# An antibody Fv against a very-short-patch-repair endonuclease

A lone phenylalanine, set in a loop, distinguished the site on the target, a very-short-patch-repair endonuclease from Mucilaginibacter. The site also included a highly charged helix and several strands.

Target: MPTIIEVCRELRQRETPAEKVLWYNLRNRKLFKHKFLRQYPIYVESAFGKKLYYILDFYCHKVRLVIEADGPIHQFKREYDKNREEVLIALGLRILRFDNLQILNETQKVLNTIKENLVV

Starting Fv: VH: EVQLVQSGAEVKKPGSSVKVSCKASGGTLDNYAISWVRQAPGQGLEWMGAIVPTFGIENYAQKFQGRVTITADESTSTAYMELSSLRSEDTAVYYCARKNLGYLYFDYWGQGTLVTVSS VL: NFMLTQPHSVSESPGKTVTISCTRSSGSISDNYVQWYQQRPGSAPTTVIYEDSKRLSGVPDRFSGSIDSSSNSASLTISGLKTEDEADYYCQSIDKTTAAKVFGGGTKLTVL

Backbone model:
């Protein structure tokens, strides 16, 4: 089994153009001075002792906001995504999900939606 | 057997605060989310907020933001909900409910605590 | 930031079938799982259905849950109604943008 560090390294190497656009706008506290982390690991232990690792595309701890960039493959993992979202919500994390075309073609609209969710 | 045992009924005046406890007997708060849900007389269930003690995460419904504080003491397996600036419409039965982080439902509910707000 | 709307009450005779609807006001009902809870008078709620259609252990198989994307609703169906089924029933989902649990308004089932 790869370590969480190895998984995060591999995911960063496979960054999509949409993820690059989002990161450029979120990095270095550019959006309302909020700190975002990318490829943020979450460790969860289930009731049967099953150890689960989730990787968040972008995460702001101050407001507990997760931002997910969905590629085409994401549409085929619908049950996995529902289960993952339920666990993240149970941890108190809020989720905004955008498909890659929205991020690339409507970037300012996506950023405005994110800004609206940075206000608690 | 796991039981969530809540503190007893309370009668409060408007403007005061109430703090309800929820103790996990025969179980743990480790890797669980503890929610507080209230039910006014003759009304439906209303989620107030939750705490995940192991992760130090608290989340509150927007309606209660600023008035509710949810805490936990893992050493005693006890969660607490404090509601301030009480009004008559806060009269309700307050439930705690436990959710395992790997499951998608509440596995145990407390017996409920009646809080009556009256002059 | 959505509501789950349920009928206020439903009634049906023992042995018959009843369906309780749960309609989501905005966003898709299919985006997040729906749970169903049963609450008998004077008691705390208990889970009957989770993950849209899964029965909790010990729940009779005459209880079933379903999703209808075209009407943007979930349904709890109880066949072979028994007088012990008389209770309030709540659907519940999540609002992922606020990390909140959202309950339907509840449905009082009367078994006549």
């Amino acid at each position: 089994m790869p370590t969480i560090i190895e998984v995060c390294r591999e995911l960063r190497q496979r960054e999509t153009p949409a993820e690059k656009v989002l990161w450029y706008n979120l990095r270095n506290r550019k959006l309302f001075k909020h700190k975002f982390l990318r490829q943020y690991p979450i460790y969860v232990e289930s009731a049967f002792g099953k150890k689960l690792y989730y990787i968040l595309d972008f995460y702001c701890h101050k407001v507990r906001l997760v931002i997910e960039a969905d590629g085409p493959i994401h549409q085929f993992k619908r049950e996995y995504d529902k289960n993952r979202e339920e666990v993240l919500i149970a941890l108190g994390l809020r989720i905004l999900r955008f498909d890659n075309l929205q991020i690339l073609n409507e970037t300012q609209k996506v950023l405005n939606t994110i800004k609206e969710n940075l206000v608690v | 057997e796991v039981q969530l045992v809540q503190s007893g009924a309370e009668v409060k005046k408007p403007g005061s605060s109430v703090k309800v406890s929820c103790k996990a007997s025969g179980g743990t708060l480790d890797n669980y989310a503890i929610s507080w849900v209230r039910q006014a007389p003759g009304q439906g269930l209303e989620w107030m907020g939750a705490i995940v003690p192991t992760f130090g995460i608290e989340n509150y419904a927007q309606k209660f933001q600023g008035r509710v504080t949810i805490t936990a003491d893992e050493s005693t397996s006890t969660a607490y909900m404090e509601l301030s600036s009480l009004r008559s419409e806060d009269t309700a039965v307050y439930y705690c409910a436990r959710k395992n982080l790997g499951y998608l439902y509440f596995d145990y509910w407390g017996q409920g605590t009646l809080v009556t707000v009256s002059s | 930031n959505f509501m789950l709307t349920q009928p206020h009450s439903v009634s049906e005779s023992p042995g018959k079938t009843v369906t309780i609807s749960c309609t989501r006001s905005s966003g898709s009902i299919s985006d997040n799982y729906v749970q169903w809870y049963q609450q008998r008078p004077g008691s705390a709620p208990t889970t009957v259905i989770y993950e849209d259609s899964k029965r909790l252990s010990g729940v009779p198989d005459r209880f079933s849950g379903s999703i209808d994307s075209s009407s943007n609703s979930a349904s709890l169906t109880i066949s072979g109604l028994k007088t012990e089924d008389e209770a309030d029933y709540y659907c519940q989902s999540i609002d992922k943008t606020t990390a909140a649990k959202v309950f339907g308004g509840g449905t009082k089932l009367t078994v006549l």

All structures and binding effects were computed, not measured, however believable they may seem. Fv residues are labelled heavy or light and numbered sequentially along each chain; unlabelled residues belong to the target. Each design was made from, and compared with, the best one so far, called the parent.

## 1. Heavy position 104

With heavy L to N at position 104, the design came out far ahead in the prediction and became the parent. In CDR-H3, leucine had rested against E86 on the target helix. Asparagine kept that contact and added a hydrogen bond to N83, suggesting that this polar surface preferred an amide. Nearby, heavy G102 gained a backbone hydrogen bond to K50, while heavy Y103 left F48.

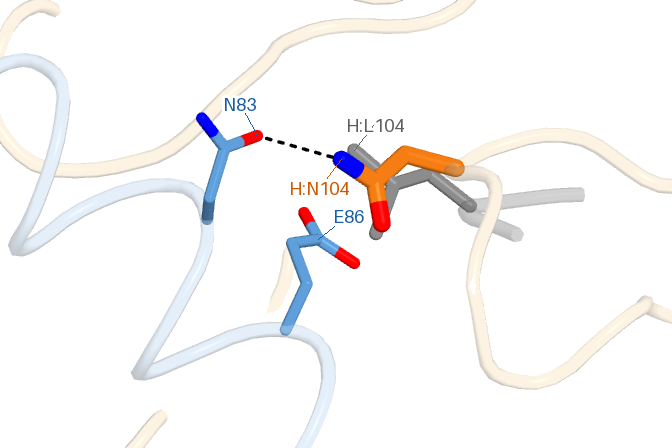
Heavy L to N at position 104, with the old side chain gray, the new one orange and target N83 and E86 blue. Throughout, dashed lines are the polar contacts of just the one model drawn; the description keeps to bonds found in a majority of the models.

## 2. Light positions 32, 35 and 95

Three light mutations, N to Y at position 32, Q to R at position 35 and D to F at position 95, made binding far less likely, by the model. Light N32 had hydrogen-bonded to E85, while the other two had only grazed the helix. The variant could not be placed reliably, and no single mutation could be blamed.

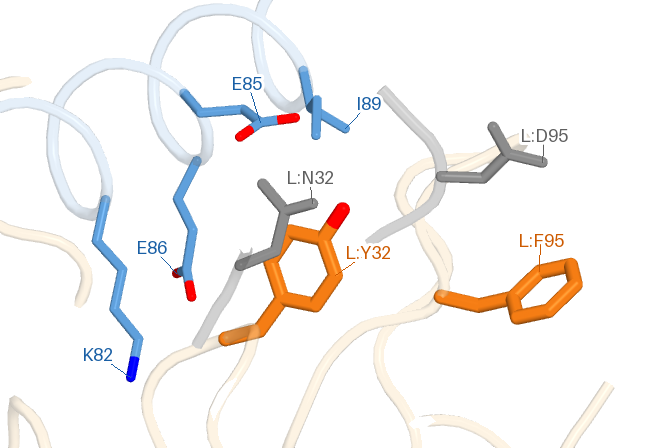
Light N to Y at position 32 and D to F at position 95, with target K82, E85, E86 and I89.

## 3. Heavy position 99, light positions 96 and 99

Heavy K to W at position 99, with light K to L at position 96 and A to M at position 99, fell far behind in the prediction. Light K96 had formed a salt bridge with E85 and a backbone hydrogen bond with I95, and light A99 had nestled against I89, G92 and R94. The Fv shifted, bringing the new light residues to N112, E116 and V119, perhaps through lost charge and added bulk.

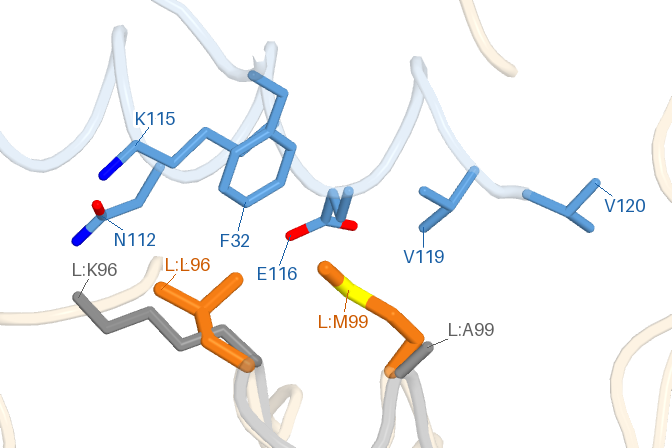
Light K to L at position 96 and A to M at position 99, with the parent overlaid on the new pose near target N112, E116 and V119.

## 4. Heavy positions 100 and 102, light position 30

The model made binding far less likely after heavy N to I at position 100, heavy G to W at position 102 and light S to D at position 30. The original residues had hydrogen-bonded to A47, K50 and K82, respectively. All three bonds disappeared as the Fv docked differently, with the tryptophan against E85, I89, I95 and R97.

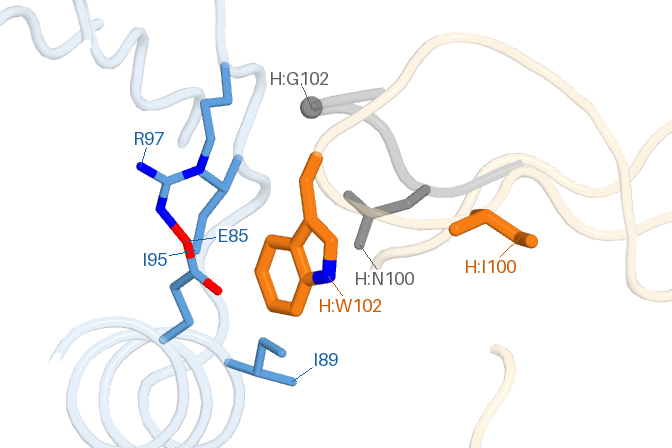
Heavy G to W at position 102 and N to I at position 100, with the parent overlaid on the new pose near target E85, I89, I95 and R97.

## 5. Light positions 94, 97 and 98

Light I to Y at position 94, T to A at position 97 and T to E at position 98 together came out far behind in the prediction. In CDR-L3, light I94 had lain against E86 and I89, and light T97 against L96. Tyrosine may have crowded the helix, but no dependable complex emerged to show it.

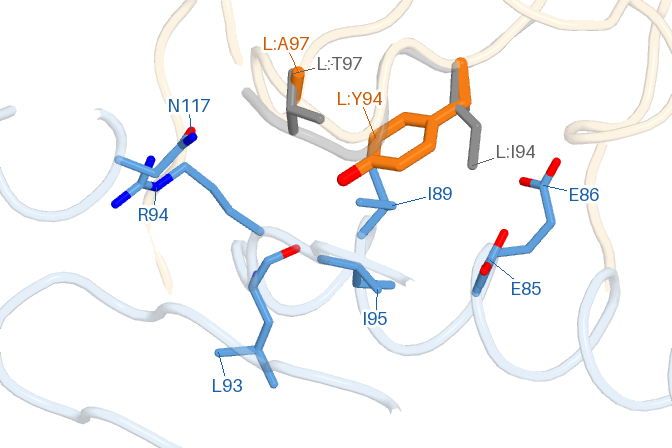
Light I to Y at position 94 and T to A at position 97, overlaid on the parent's pose near target E86, I89 and I95.

## 6. Heavy position 55

Heavy F to Y at position 55 finished about level in the prediction, so the parent stayed. Both rings touched V44 and L91 from CDR-H2. The hydroxyl added a hydrogen bond to the E45 backbone, without evident benefit.

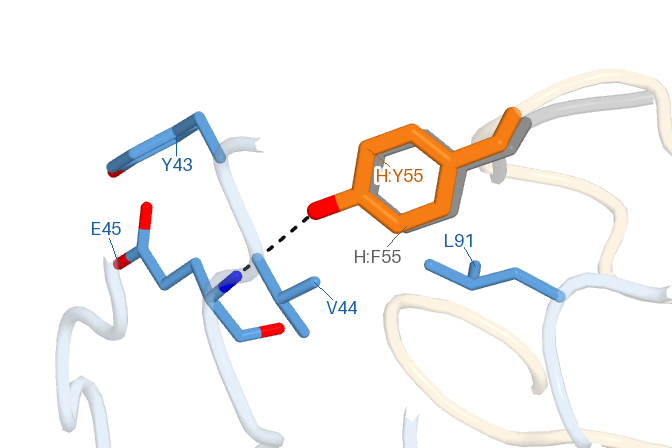
Heavy F to Y at position 55, with target V44, E45 and L91.

## 7. Heavy position 103

After heavy Y to G at position 103, the design was less likely to bind, by the model. Neither residue touched the target consistently, but neighbouring heavy G102 lost its bond to K50. A second consecutive glycine may have made the loop too flexible.

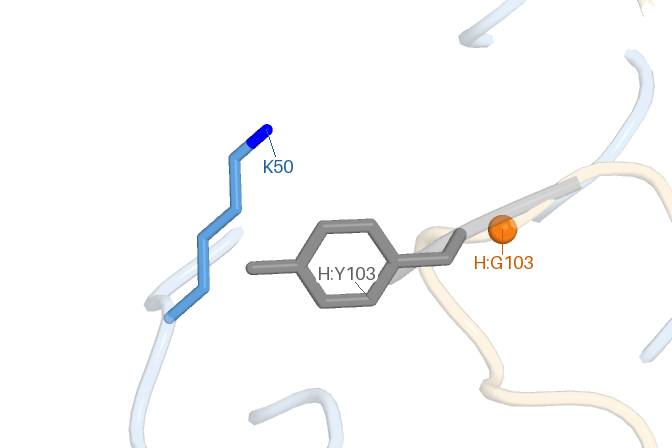
Heavy Y to G at position 103, with target K50.

## 8. Heavy position 59

The prediction put heavy N to L at position 59 far behind. This CDR-H2 asparagine had sat against G92 in a target loop, and the leucine variant found no convincing placement. Exposed backbone may have suited a polar neighbour, although that contact hardly explained so large a loss.

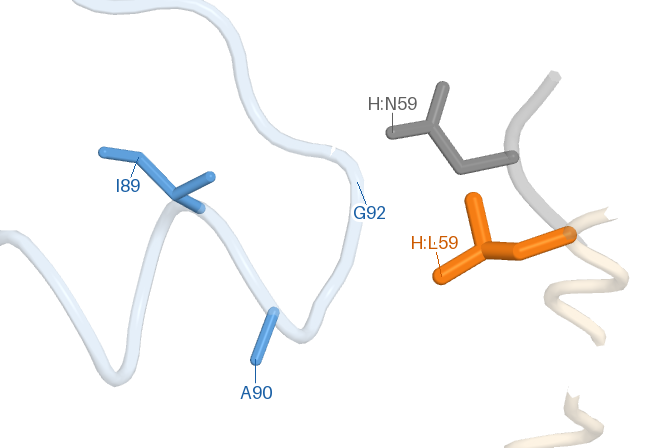
Heavy N to L at position 59, with target I89, A90 and G92.

## 9. Heavy position 100

Heavy N to T at position 100 came out behind in the prediction. Asparagine had touched A47 and hydrogen-bonded to its backbone, whereas threonine only leaned on F48. Its shorter reach probably cost the bond.

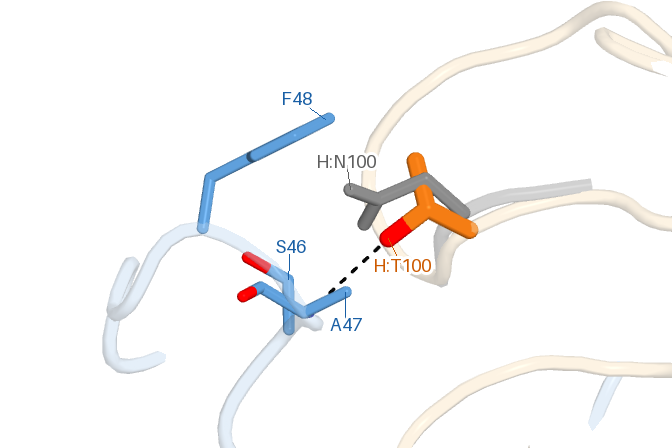
Heavy N to T at position 100, with target S46, A47 and F48.

## 10. Heavy positions 57 and 102, light position 31

Combining heavy I to P at position 57, heavy G to F at position 102 and light D to S at position 31 left the design far less likely to bind, by the model. Proline touched R64 where isoleucine had covered L91. Phenylalanine met V44, S46, K50 and L52, but the bonds from heavy G102 to K50 and heavy N100 to A47 were lost. Added packing apparently could not compensate.

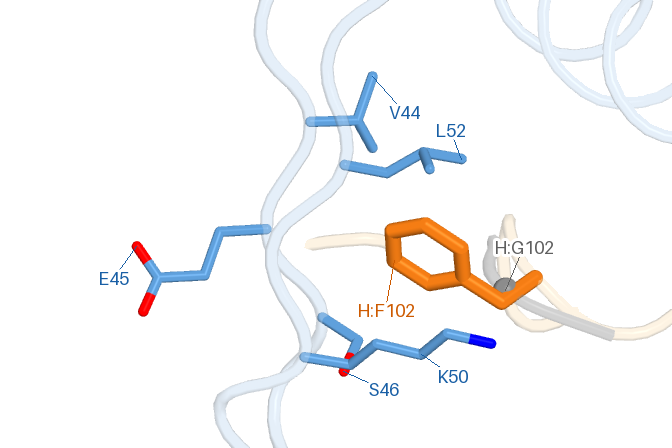
Heavy G to F at position 102, with target V44, S46, K50 and L52.

## 11. Heavy positions 31 and 57, light position 99

A design with heavy N to W at position 31, heavy I to M at position 57 and light A to Q at position 99 ended far behind in the prediction. Heavy N31, in CDR-H1, had lain along E45, S46 and A47, heavy I57 on L91 and light A99 by G92. Larger side chains may not have fitted, though the resulting complex was too uncertain to tell.

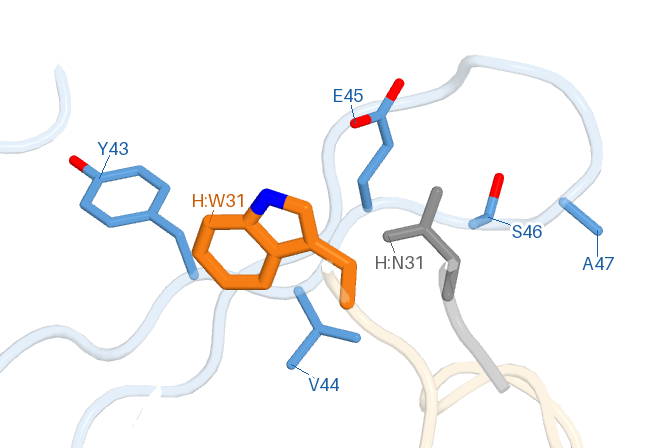
Heavy N to W at position 31, with target E45, S46 and A47.

## 12. Heavy positions 55 and 100, light position 31

Heavy F to Y at position 55, heavy N to D at position 100 and light D to S at position 31 made binding more likely, by the model, and all were carried forward. Aspartate kept the A47 backbone bond and extended its contacts to S46 and F48. Tyrosine bonded to the E45 backbone, as heavy N31 now did, and heavy Y103 returned to F48. Serine remained peripheral. A carboxylate accepts hydrogen bonds from backbone amides well, so aspartate plausibly contributed, but it was never tested alone.

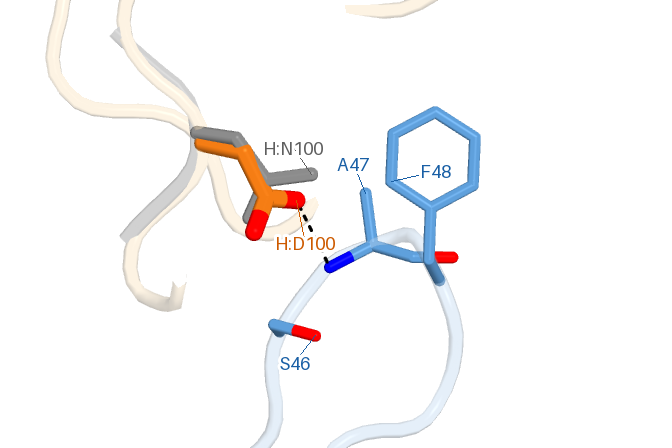
Heavy N to D at position 100, with target S46, A47 and F48.

## 13. Light positions 96, 97 and 98

With light K to R at position 96, T to S at position 97 and T to Q at position 98, the design came out ahead in the prediction and replaced the parent. Arginine preserved the E85 salt bridge and I95 backbone bond, and exchanged contact with I89 for R97, despite their like charges. Serine loosened contact with L96, and glutamine only brushed R94. Light Y33 gained contact with E79 and light I94 with E85, so the mutations may jointly have seated the light chain better on the helix.

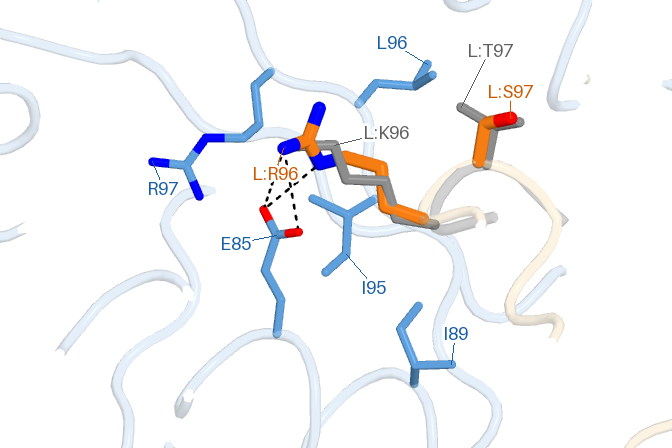
Light K to R at position 96 and T to S at position 97, with target E85, I95, L96 and R97.

## 14. Light position 32

By the model, light N to V at position 32 made the Fv less likely to bind. Nonpolar valine could not replace this CDR-L1 asparagine's hydrogen bond to E85, a probable cause of the decline. Light R96 also lost its packing against I95 and R97.

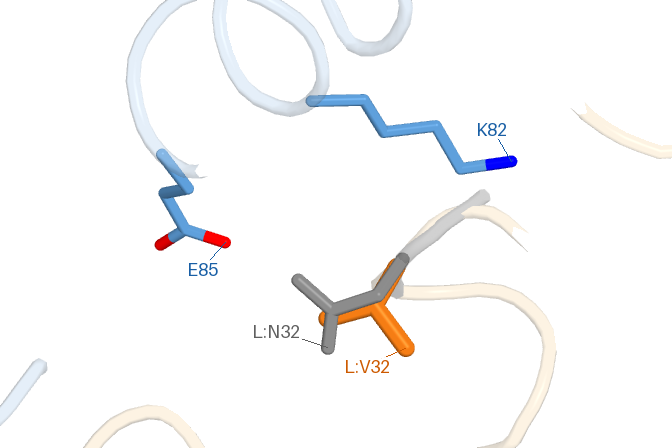
Light N to V at position 32, with target K82 and E85.

## 15. Heavy position 32, light positions 33 and 96

Heavy Y to M at position 32, with light Y to K at position 33 and R to D at position 96, landed far behind in the prediction. Heavy Y32 had touched A47, while light Y33 had spanned K82 and E86 and hydrogen-bonded to E79 and N83. No trustworthy arrangement was found for the variant. Losing both rings, and offering E85 an acid in place of its salt-bridge partner, may each have mattered.

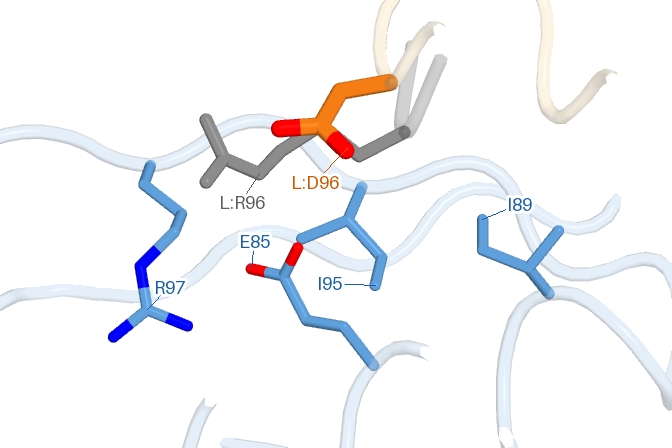
Light R to D at position 96, overlaid on the parent's pose near target E85, I95 and R97.

## The final design and the target's preferences

Design 13 was the best overall, far ahead of the start in the prediction. It carried the new residues heavy Y55, D100 and N104 and light S31, R96, S97 and Q98.

Final Fv: VH: EVQLVQSGAEVKKPGSSVKVSCKASGGTLDNYAISWVRQAPGQGLEWMGAIVPTYGIENYAQKFQGRVTITADESTSTAYMELSSLRSEDTAVYYCARKDLGYNYFDYWGQGTLVTVSS VL: NFMLTQPHSVSESPGKTVTISCTRSSGSISSNYVQWYQQRPGSAPTTVIYEDSKRLSGVPDRFSGSIDSSSNSASLTISGLKTEDEADYYCQSIDRSQAAKVFGGGTKLTVL

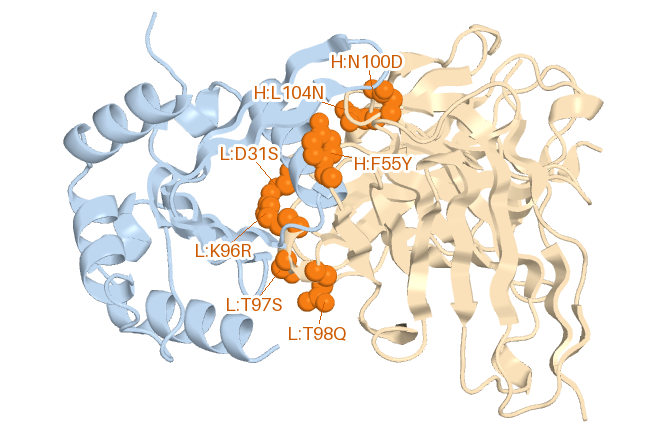
The final complex, with the target pale blue, the Fv pale orange and side chains that differ from the start as orange spheres.

Along the target helix, the predictions favored polar partners: asparagine at heavy 104 for N83, and asparagine at light 32 with a positive side chain at light 96 for E85. Aromatic light Y33, aliphatic light I94 and small light A99 supplied packing, although these three and light 96 were varied only in combination. At the F48 loop, the predictions favored aspartate or asparagine at heavy 100, with glycine and tyrosine kept at heavy 102 and 103. Heavy 55 accepted phenylalanine or tyrosine.

The predictions disfavored hydrophobic replacements for asparagine at heavy 59 and light 32, as well as combinations that enlarged heavy G102 or light A99 or removed the positive charge at light 96.